Client: Which surface of the target does this minibinder cover? The target is a toxin from Actinomycetes, possibly a single domain of it, and the binder has 69 residues.

Target sequence: MAIEYTESAAKHGLTQPEATHVMLNYRWKVEKFGEPRLPGLPAPDLYIGASPSGQMLEVMSYRQEPRDLVIFHVMPLRTKIRNQALDELERRSNQQ

Starting binder: SDAEFDRAFDRFLARMARRPNLTREEYMEELTAFLNEFPFSIEDERIRRRIVSAIRRFYRADAARRAAQ

The two are predicted to dock like this:
């Protein structure tokens, strides 16, 4: 299934190949991170990892028909987001 | 199917191997175009690991070429 790269994902000057690299080779992934982009869409997933050049990025996407994946947010990793992601992963781990 | 993806990916890798001096950016551009044309599930761990292994092999070869300059 195809990957869609939206205008909102592109607004920080980062490219689909960079975001795709992070989503394939992520350091952290948090499923259902944050609110749906629109009513009726699934909650998005967060991926944190290095771009091909080594820059740490945050990437957000969701799955939808007829497309497998919609990437709507890509930018340099913010410390607030990394901390929220790590806290959430720890919280979910403790609930098991 | 998995077999169809594997055959298409084998052909992609063969094409990349015949292109001397690809940069990492150029490789990822080609890979992204390939993935847009040959559907797979991002949640398929076997396919994801195969793609990541190919990327890492390319990066290792690229680093070796840079060191030889």
């Amino acid at each position: 299934m195809a990957i869609e790269y939206t205008e909102s994902a592109a607004k920080h000057g980062l490219t689909q190949p960079e975001a795709t690299h992070v989503m394939l080779n992520y350091r952290w992934k948090v499923e259902k991170f944050g609110e749906p982009r629109l009513p009726g869409l699934p909650a998005p997933d967060l991926y944190i990892g290095a771009s091909p050049s080594g820059q740490m990025l945050e990437v957000m996407s969701y799955r939808q028909e007829p497309r497998d994946l919609v990437i709507f947010h890509v930018m340099p990793l913010r410390t607030k987001i990394r901390n929220q992601a790590l806290d959430e992963l720890e919280r979910r781990s403790n609930q098991q | 199917s998995d077999a169809e993806f594997d055959r298409a990916f084998d052909r992609f890798l063969a094409r990349m191997a015949r292109r001397p001096n690809l940069t990492r950016e150029e490789y990822m551009e080609e890979l992204t175009a390939f993935l847009n044309e040959f559907p797979f599930s991002i949640e398929d761990e076997r396919i994801r690991r195969r793609i990541v292994s190919a990327i890492r092999r390319f990066y290792r070869a690229d680093a070796a070429r840079r060191a030889a300059q």

Consultant: It covers a target helix bearing P17, H21 and L24, the adjoining loop at N25 and Y26, and nearby residues including I3, P52 and R63. The binder uses its second and third helices and the loop between them. All structures and binding effects here are computed predictions, not measurements. Each step mutates the parent sequence, meaning the best binder so far.

Client: How does predicted affinity change with E29L?

Consultant: It holds steady. E29, in the binder's second helix, rests against target P17, whereas leucine only grazes it, and binder I55 loses contact with target H21. The more hydrophobic side chain brings no evident benefit, so the parent sequence stays.

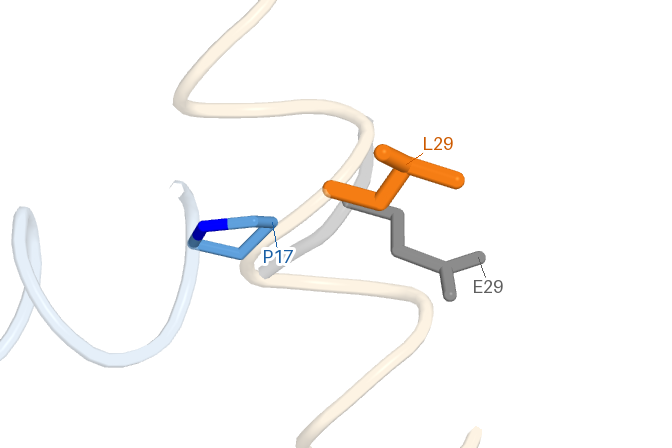
E29L beside target P17, with the old side chain gray, the new one orange and target residues blue. The close-ups each come from a single predicted structure, whose polar contacts are dashed; the text goes by what most predictions agree on, which may be fewer bonds.

Client: Is M28F likely to improve, impair or maintain binding?

Consultant: It is predicted to impair binding severely. M28, also in the second helix, lies against target H21 and P52. With phenylalanine, the binder has no reliable placement. A rigid ring may not fit where flexible methionine does, and M28 stays.

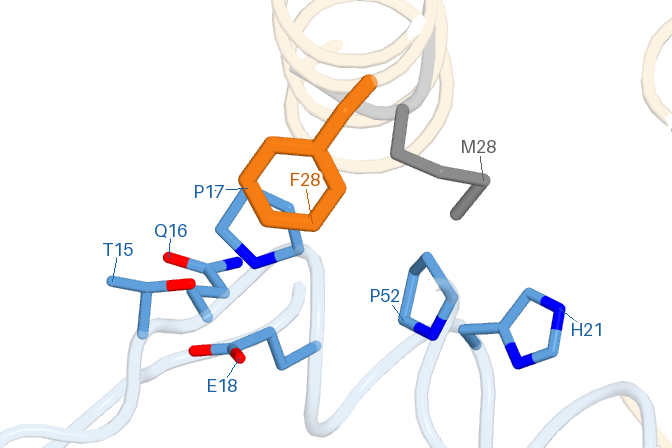
M28F overlaid on the parent's pose, near target P17, H21 and P52.

Client: Does R48K bind better or worse than the parent sequence?

Consultant: Worse, by prediction. From the third helix, R48 hydrogen-bonds to the backbone of target L24 and presses against target L24 and Y26. Lysine leaves the binding arrangement uncertain despite keeping the charge, which suggests that arginine's reach or flat guanidinium group matters. R48 is retained.

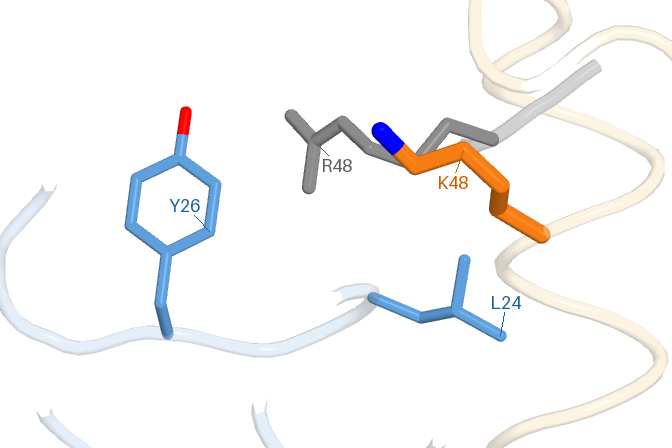
R48K with target L24 and Y26.

Client: Can you help me understand how R56A affects recognition of the target?

Consultant: Predicted recognition is essentially the same. Alanine removes this third-helix residue's hydrogen bond to target N25. Binder N36 also loses its bond to the backbone of target I3, and binder E43 nears the like-charged target D45. Those bonds seem dispensable, but with no gain the parent sequence stands.

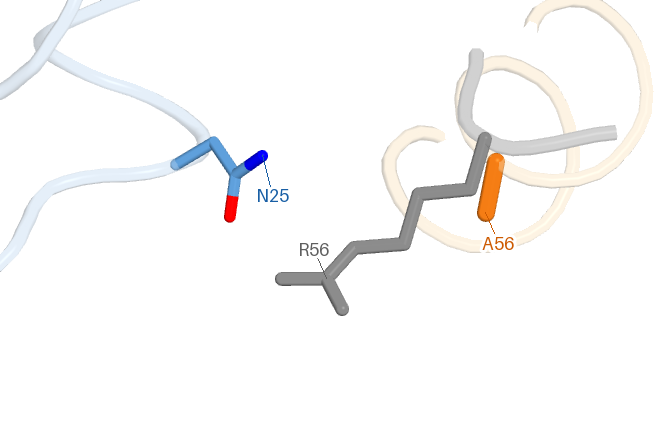
R56A with target N25.

Client: Would the binder hold on more firmly with R48L?

Consultant: No, the expected hold is far weaker. Leucine is hydrophobic, but its side chain cannot replace arginine's hydrogen bond to the backbone of target L24. That loss is a plausible cause, though no dependable complex emerges to confirm it. Arginine stays.

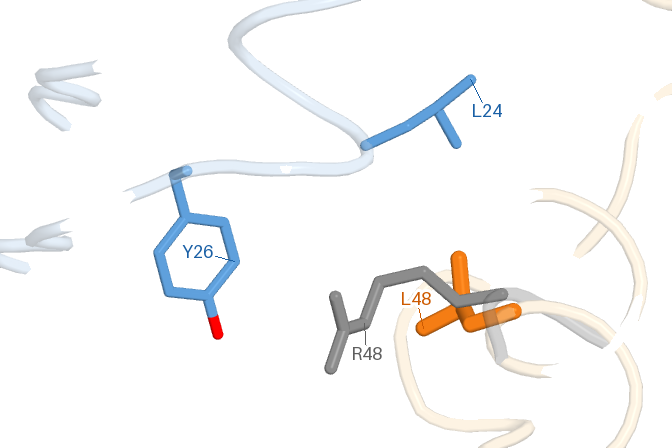
R48L superimposed on the parent's pose, with target L24 and Y26.

Client: What happens to predicted affinity with T32M?

Consultant: It stays level. In the second helix, T32 touches target Q16 and P17, while methionine touches P17 and T20. Binder M28 shifts from target H21 to P17, and binder Y59 loses its hydrogen bond and packing with H21. The exchanges appear to balance, and the mutation is not kept.

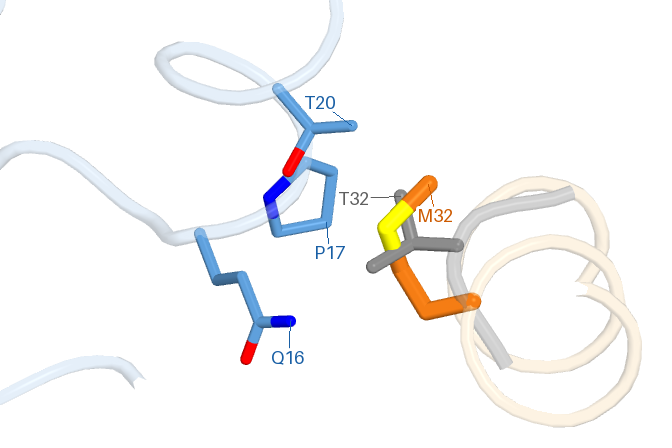
T32M with target Q16, P17 and T20.

Client: What is your estimate for binding with M28W?

Consultant: The prediction is impaired binding. Methionine's fit against target H21 and P52 gives way to an uncertain placement. As with phenylalanine, a bulky aromatic group seems hard to accommodate, so M28 remains.

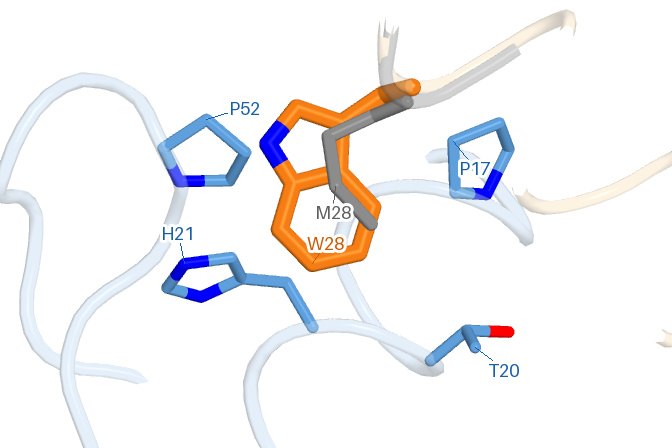
M28W overlaid on the parent's pose, with target P17, T20, H21 and P52.

Client: Is binding better or worse with R48S?

Consultant: It is computed to be worse. Serine can form hydrogen bonds, but it is probably too short to reach the backbone of target L24 or cover target Y26 as arginine does. Its own contacts cannot be assigned with confidence, and it is set aside.

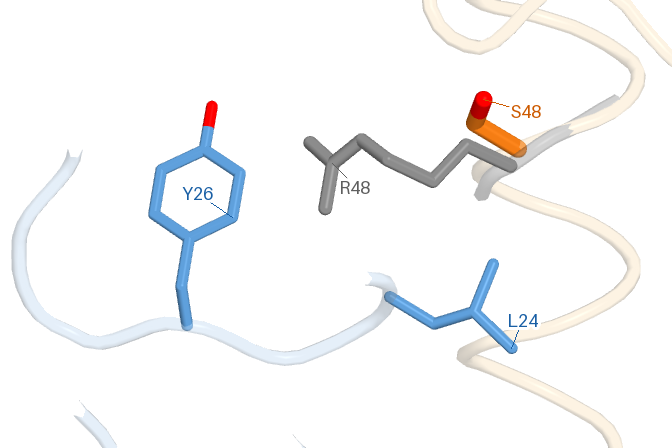
R48S laid onto the parent's pose, with target L24 and Y26.

Client: I wonder what T32Y does to recognition.

Consultant: Predicted recognition suffers badly. Threonine sits against target Q16 and P17, and tyrosine yields no trustworthy arrangement. Since the longer methionine is tolerated, I suspect the ring's width and rigidity more than length alone. T32 stays.

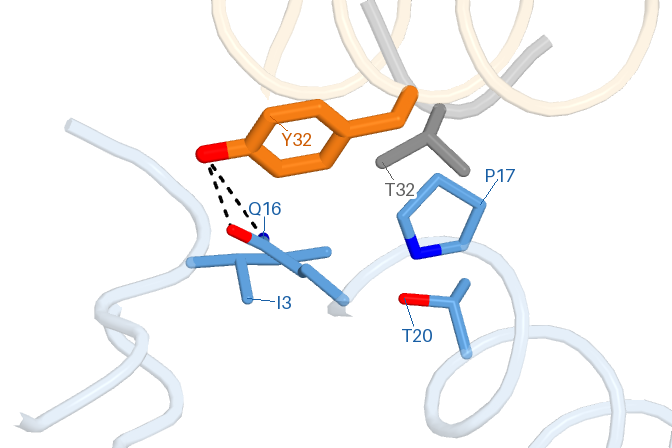
T32Y with target I3, Q16, P17 and T20.

Client: Would Y59T give a firmer hold?

Consultant: No, a much weaker one is predicted. Y59 reaches from the third helix to hydrogen-bond with target H21 and lean on H21 and P52. Threonine keeps a hydroxyl but presumably cannot span that distance, and the binder's position becomes unclear. Tyrosine is retained.

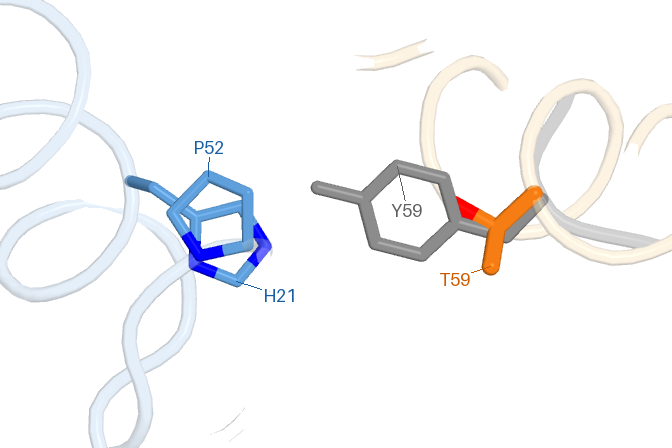
Y59T overlaid on the parent's pose, with target H21 and P52.

Client: Describe the change in predicted affinity from F40V.

Consultant: There is essentially none. F40, in the binder's loop, lies against target L24, while valine only brushes target M1 and D68. Binder E43 approaches the like-charged target D45, and binder I55 leaves target H21. The ring appears unnecessary, but valine offers no advantage and is not kept.

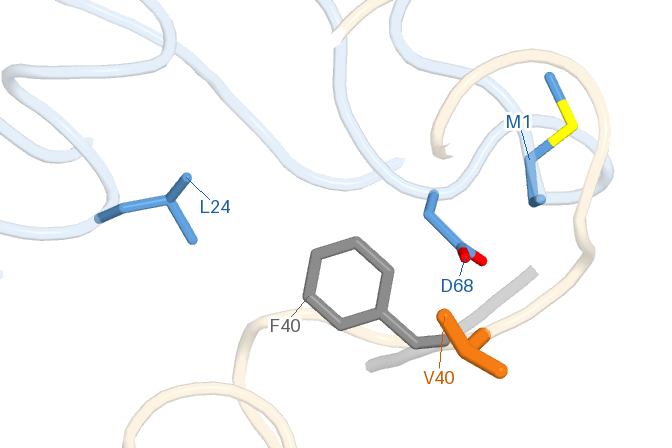
F40V with target M1, L24 and D68.

Client: Should R48Y improve, impair or maintain binding?

Consultant: It is expected to impair binding greatly. No convincing complex replaces arginine's contacts with target L24 and Y26. Charge, hydrophobicity, a small hydroxyl and now a ring all fall short, so the site probably needs arginine's combination of length and hydrogen-bond donors. R48 stays.

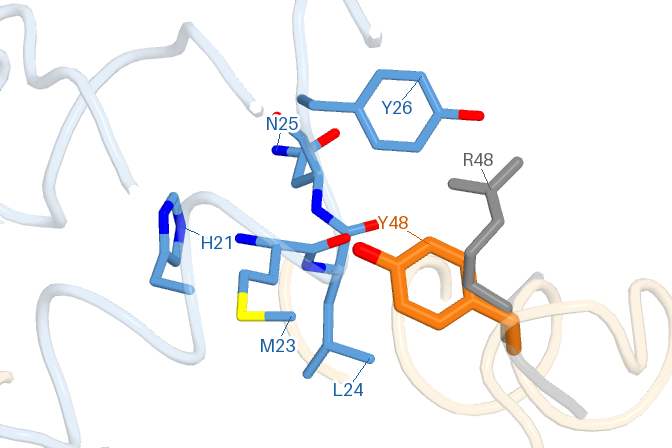
R48Y superimposed on the parent's pose, near target L24, N25 and Y26.

Client: Does F40M leave binding better or worse?

Consultant: Better, in the predictions, and it enters the parent sequence. Methionine trades phenylalanine's contact with target L24 for one with target R63. Binder P39 gains target A2, although binder N36 loses its bond to target I3 and binder I55 leaves target H21. A flexible chain may settle well along the hydrocarbon portion of R63.

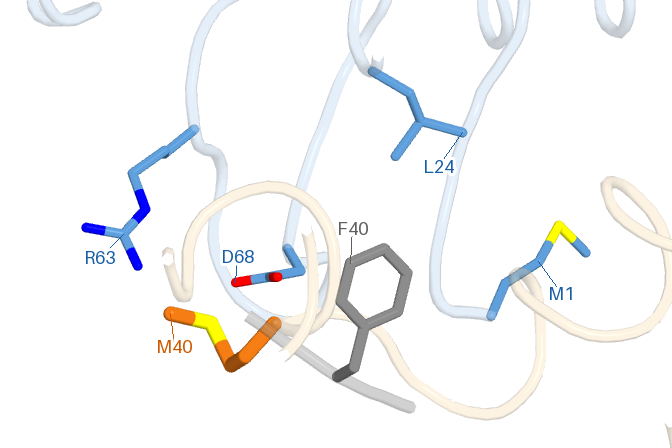
F40M with target M1, L24, R63 and D68.

Client: How does F38L affect recognition?

Consultant: Modelled recognition suffers. Binder loop residue F38 has no persistent target contact, while leucine makes a backbone-to-backbone hydrogen bond with target M1. Binder N36 bonds to and touches target I3, binder I42 meets target M1, and binder P39 loses target A2. These mostly added contacts do not explain the decline. F38 stays.

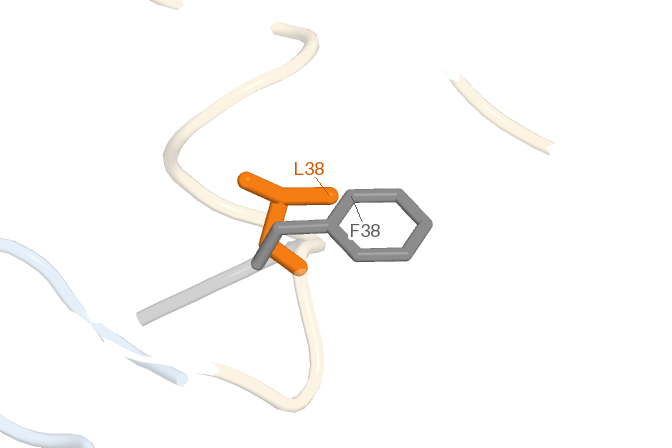
F38L, with no target residue close enough to be drawn.

Client: With M40 in place, would M28W hold the target more firmly?

Consultant: No, far less firmly, according to the prediction. In this parent, M28 touches target H21. Tryptophan touches both H21 and target P17, but binder T32 loses P17 and binder Y59 loses its hydrogen bond to H21. The large ring may crowd out its neighbours, so methionine remains.

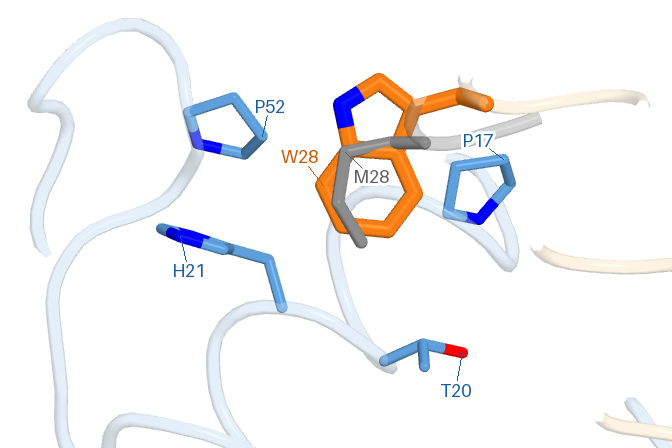
M28W with target P17, T20, H21 and P52.

Client: Where does predicted affinity go with E43L?

Consultant: It rises, and the mutation is carried forward. In the current parent, loop residue E43 forms a salt bridge with target K29 and a hydrogen bond with target Y47, but sits near the negative target D45. Leucine instead lies against target R63, and binder M40 gains target R67. Relief from repulsion, together with new packing, may outweigh the lost polar bonds.

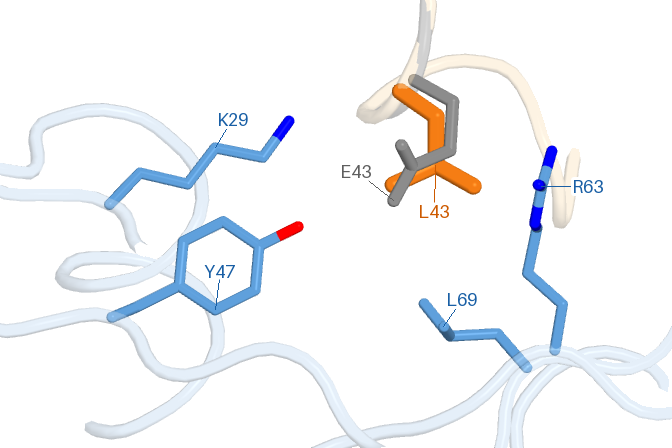
E43L with target K29, Y47, R63 and L69.

Client: What is the likely effect of R57K on binding?

Consultant: Predicted binding is maintained. Neither arginine nor lysine makes a lasting target contact at this third-helix position, which fits the neutral result. The parent sequence is unchanged.

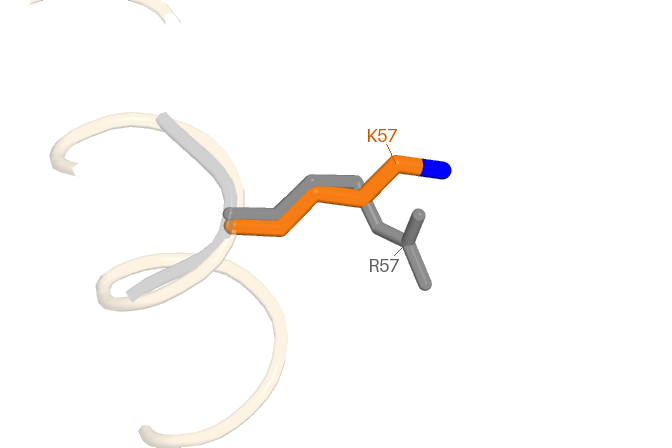
R57K, with no target residue near enough to be shown.

Client: Tell me whether I55Q binds better or worse than the parent sequence.

Consultant: Better, as computed, so it is kept. In this parent, I55 on the third helix only skims target H21 and L24. Glutamine hydrogen-bonds to target N25, while binder V52 loses contact with N25 and binder Y59 loses its packing against H21. Pairing two amides seems to suit this polar spot better than a loosely fitting hydrophobic group.

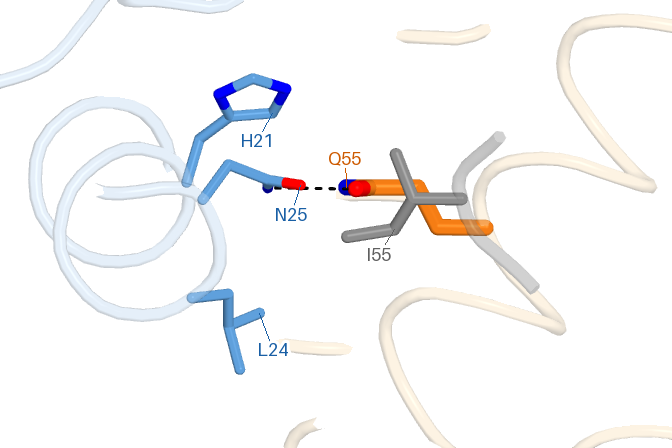
I55Q with target H21, L24 and N25.

Client: Help me understand the effect of M40F on recognition.

Consultant: It looks essentially the same in the predictions. Methionine touches target R63 and R67, and phenylalanine adds target D68 and L69 without benefit. Methionine's earlier advantage may therefore depend on the surrounding sequence, which now includes L43 and Q55. M40 stays.

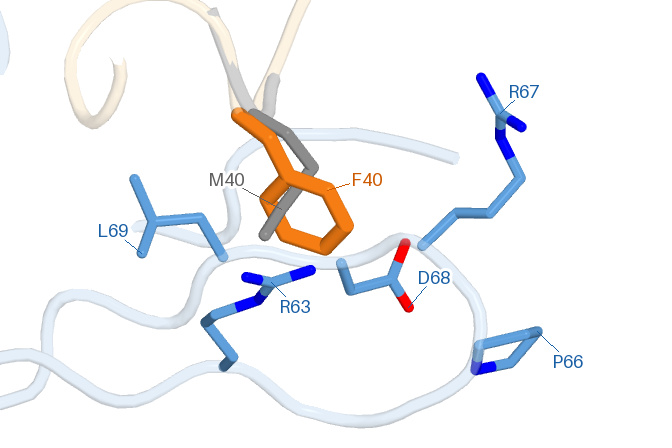
M40F with target R63, R67, D68 and L69.

Client: Which design comes out best overall?

Consultant: The one carrying F40M, E43L and I55Q. It is predicted to bind far better than the starting design, and its interface is modelled with confidence.

Final binder: SDAEFDRAFDRFLARMARRPNLTREEYMEELTAFLNEFPMSILDERIRRRIVSAQRRFYRADAARRAAQ

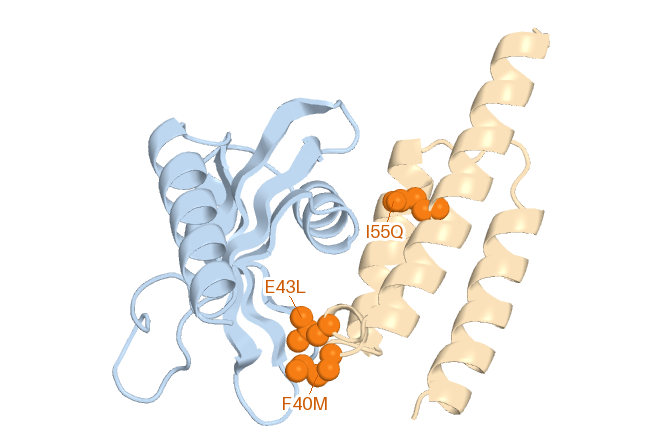
The whole final complex, with the target pale blue, the binder pale orange and the side chains from F40M, E43L and I55Q as orange spheres.

Client: So what does this target want from a binder?

Consultant: The predictions favor hydrophobic cover for target L24, supplied by binder I42, I51 and V52, although none of those is varied here. Around that patch they favor hydrogen bonds from long side chains: binder R48 to the backbone of target L24, binder Q55 to target N25, and binder Y59 to target H21.

Against the target helix, they favor flexible methionine at binder position 28 and either threonine or methionine at 32. Near target R63, they favor uncharged packing from the binder's loop, with leucine at 43 and methionine at 40, where phenylalanine does about as well in the final sequence.

They disfavor aromatic rings at binder positions 28 and 32, every tested replacement of R48, shortening Y59 to threonine, and glutamate at 43 near target D45. They also favor leaving binder F38 in place, even though it has no persistent contact with the target.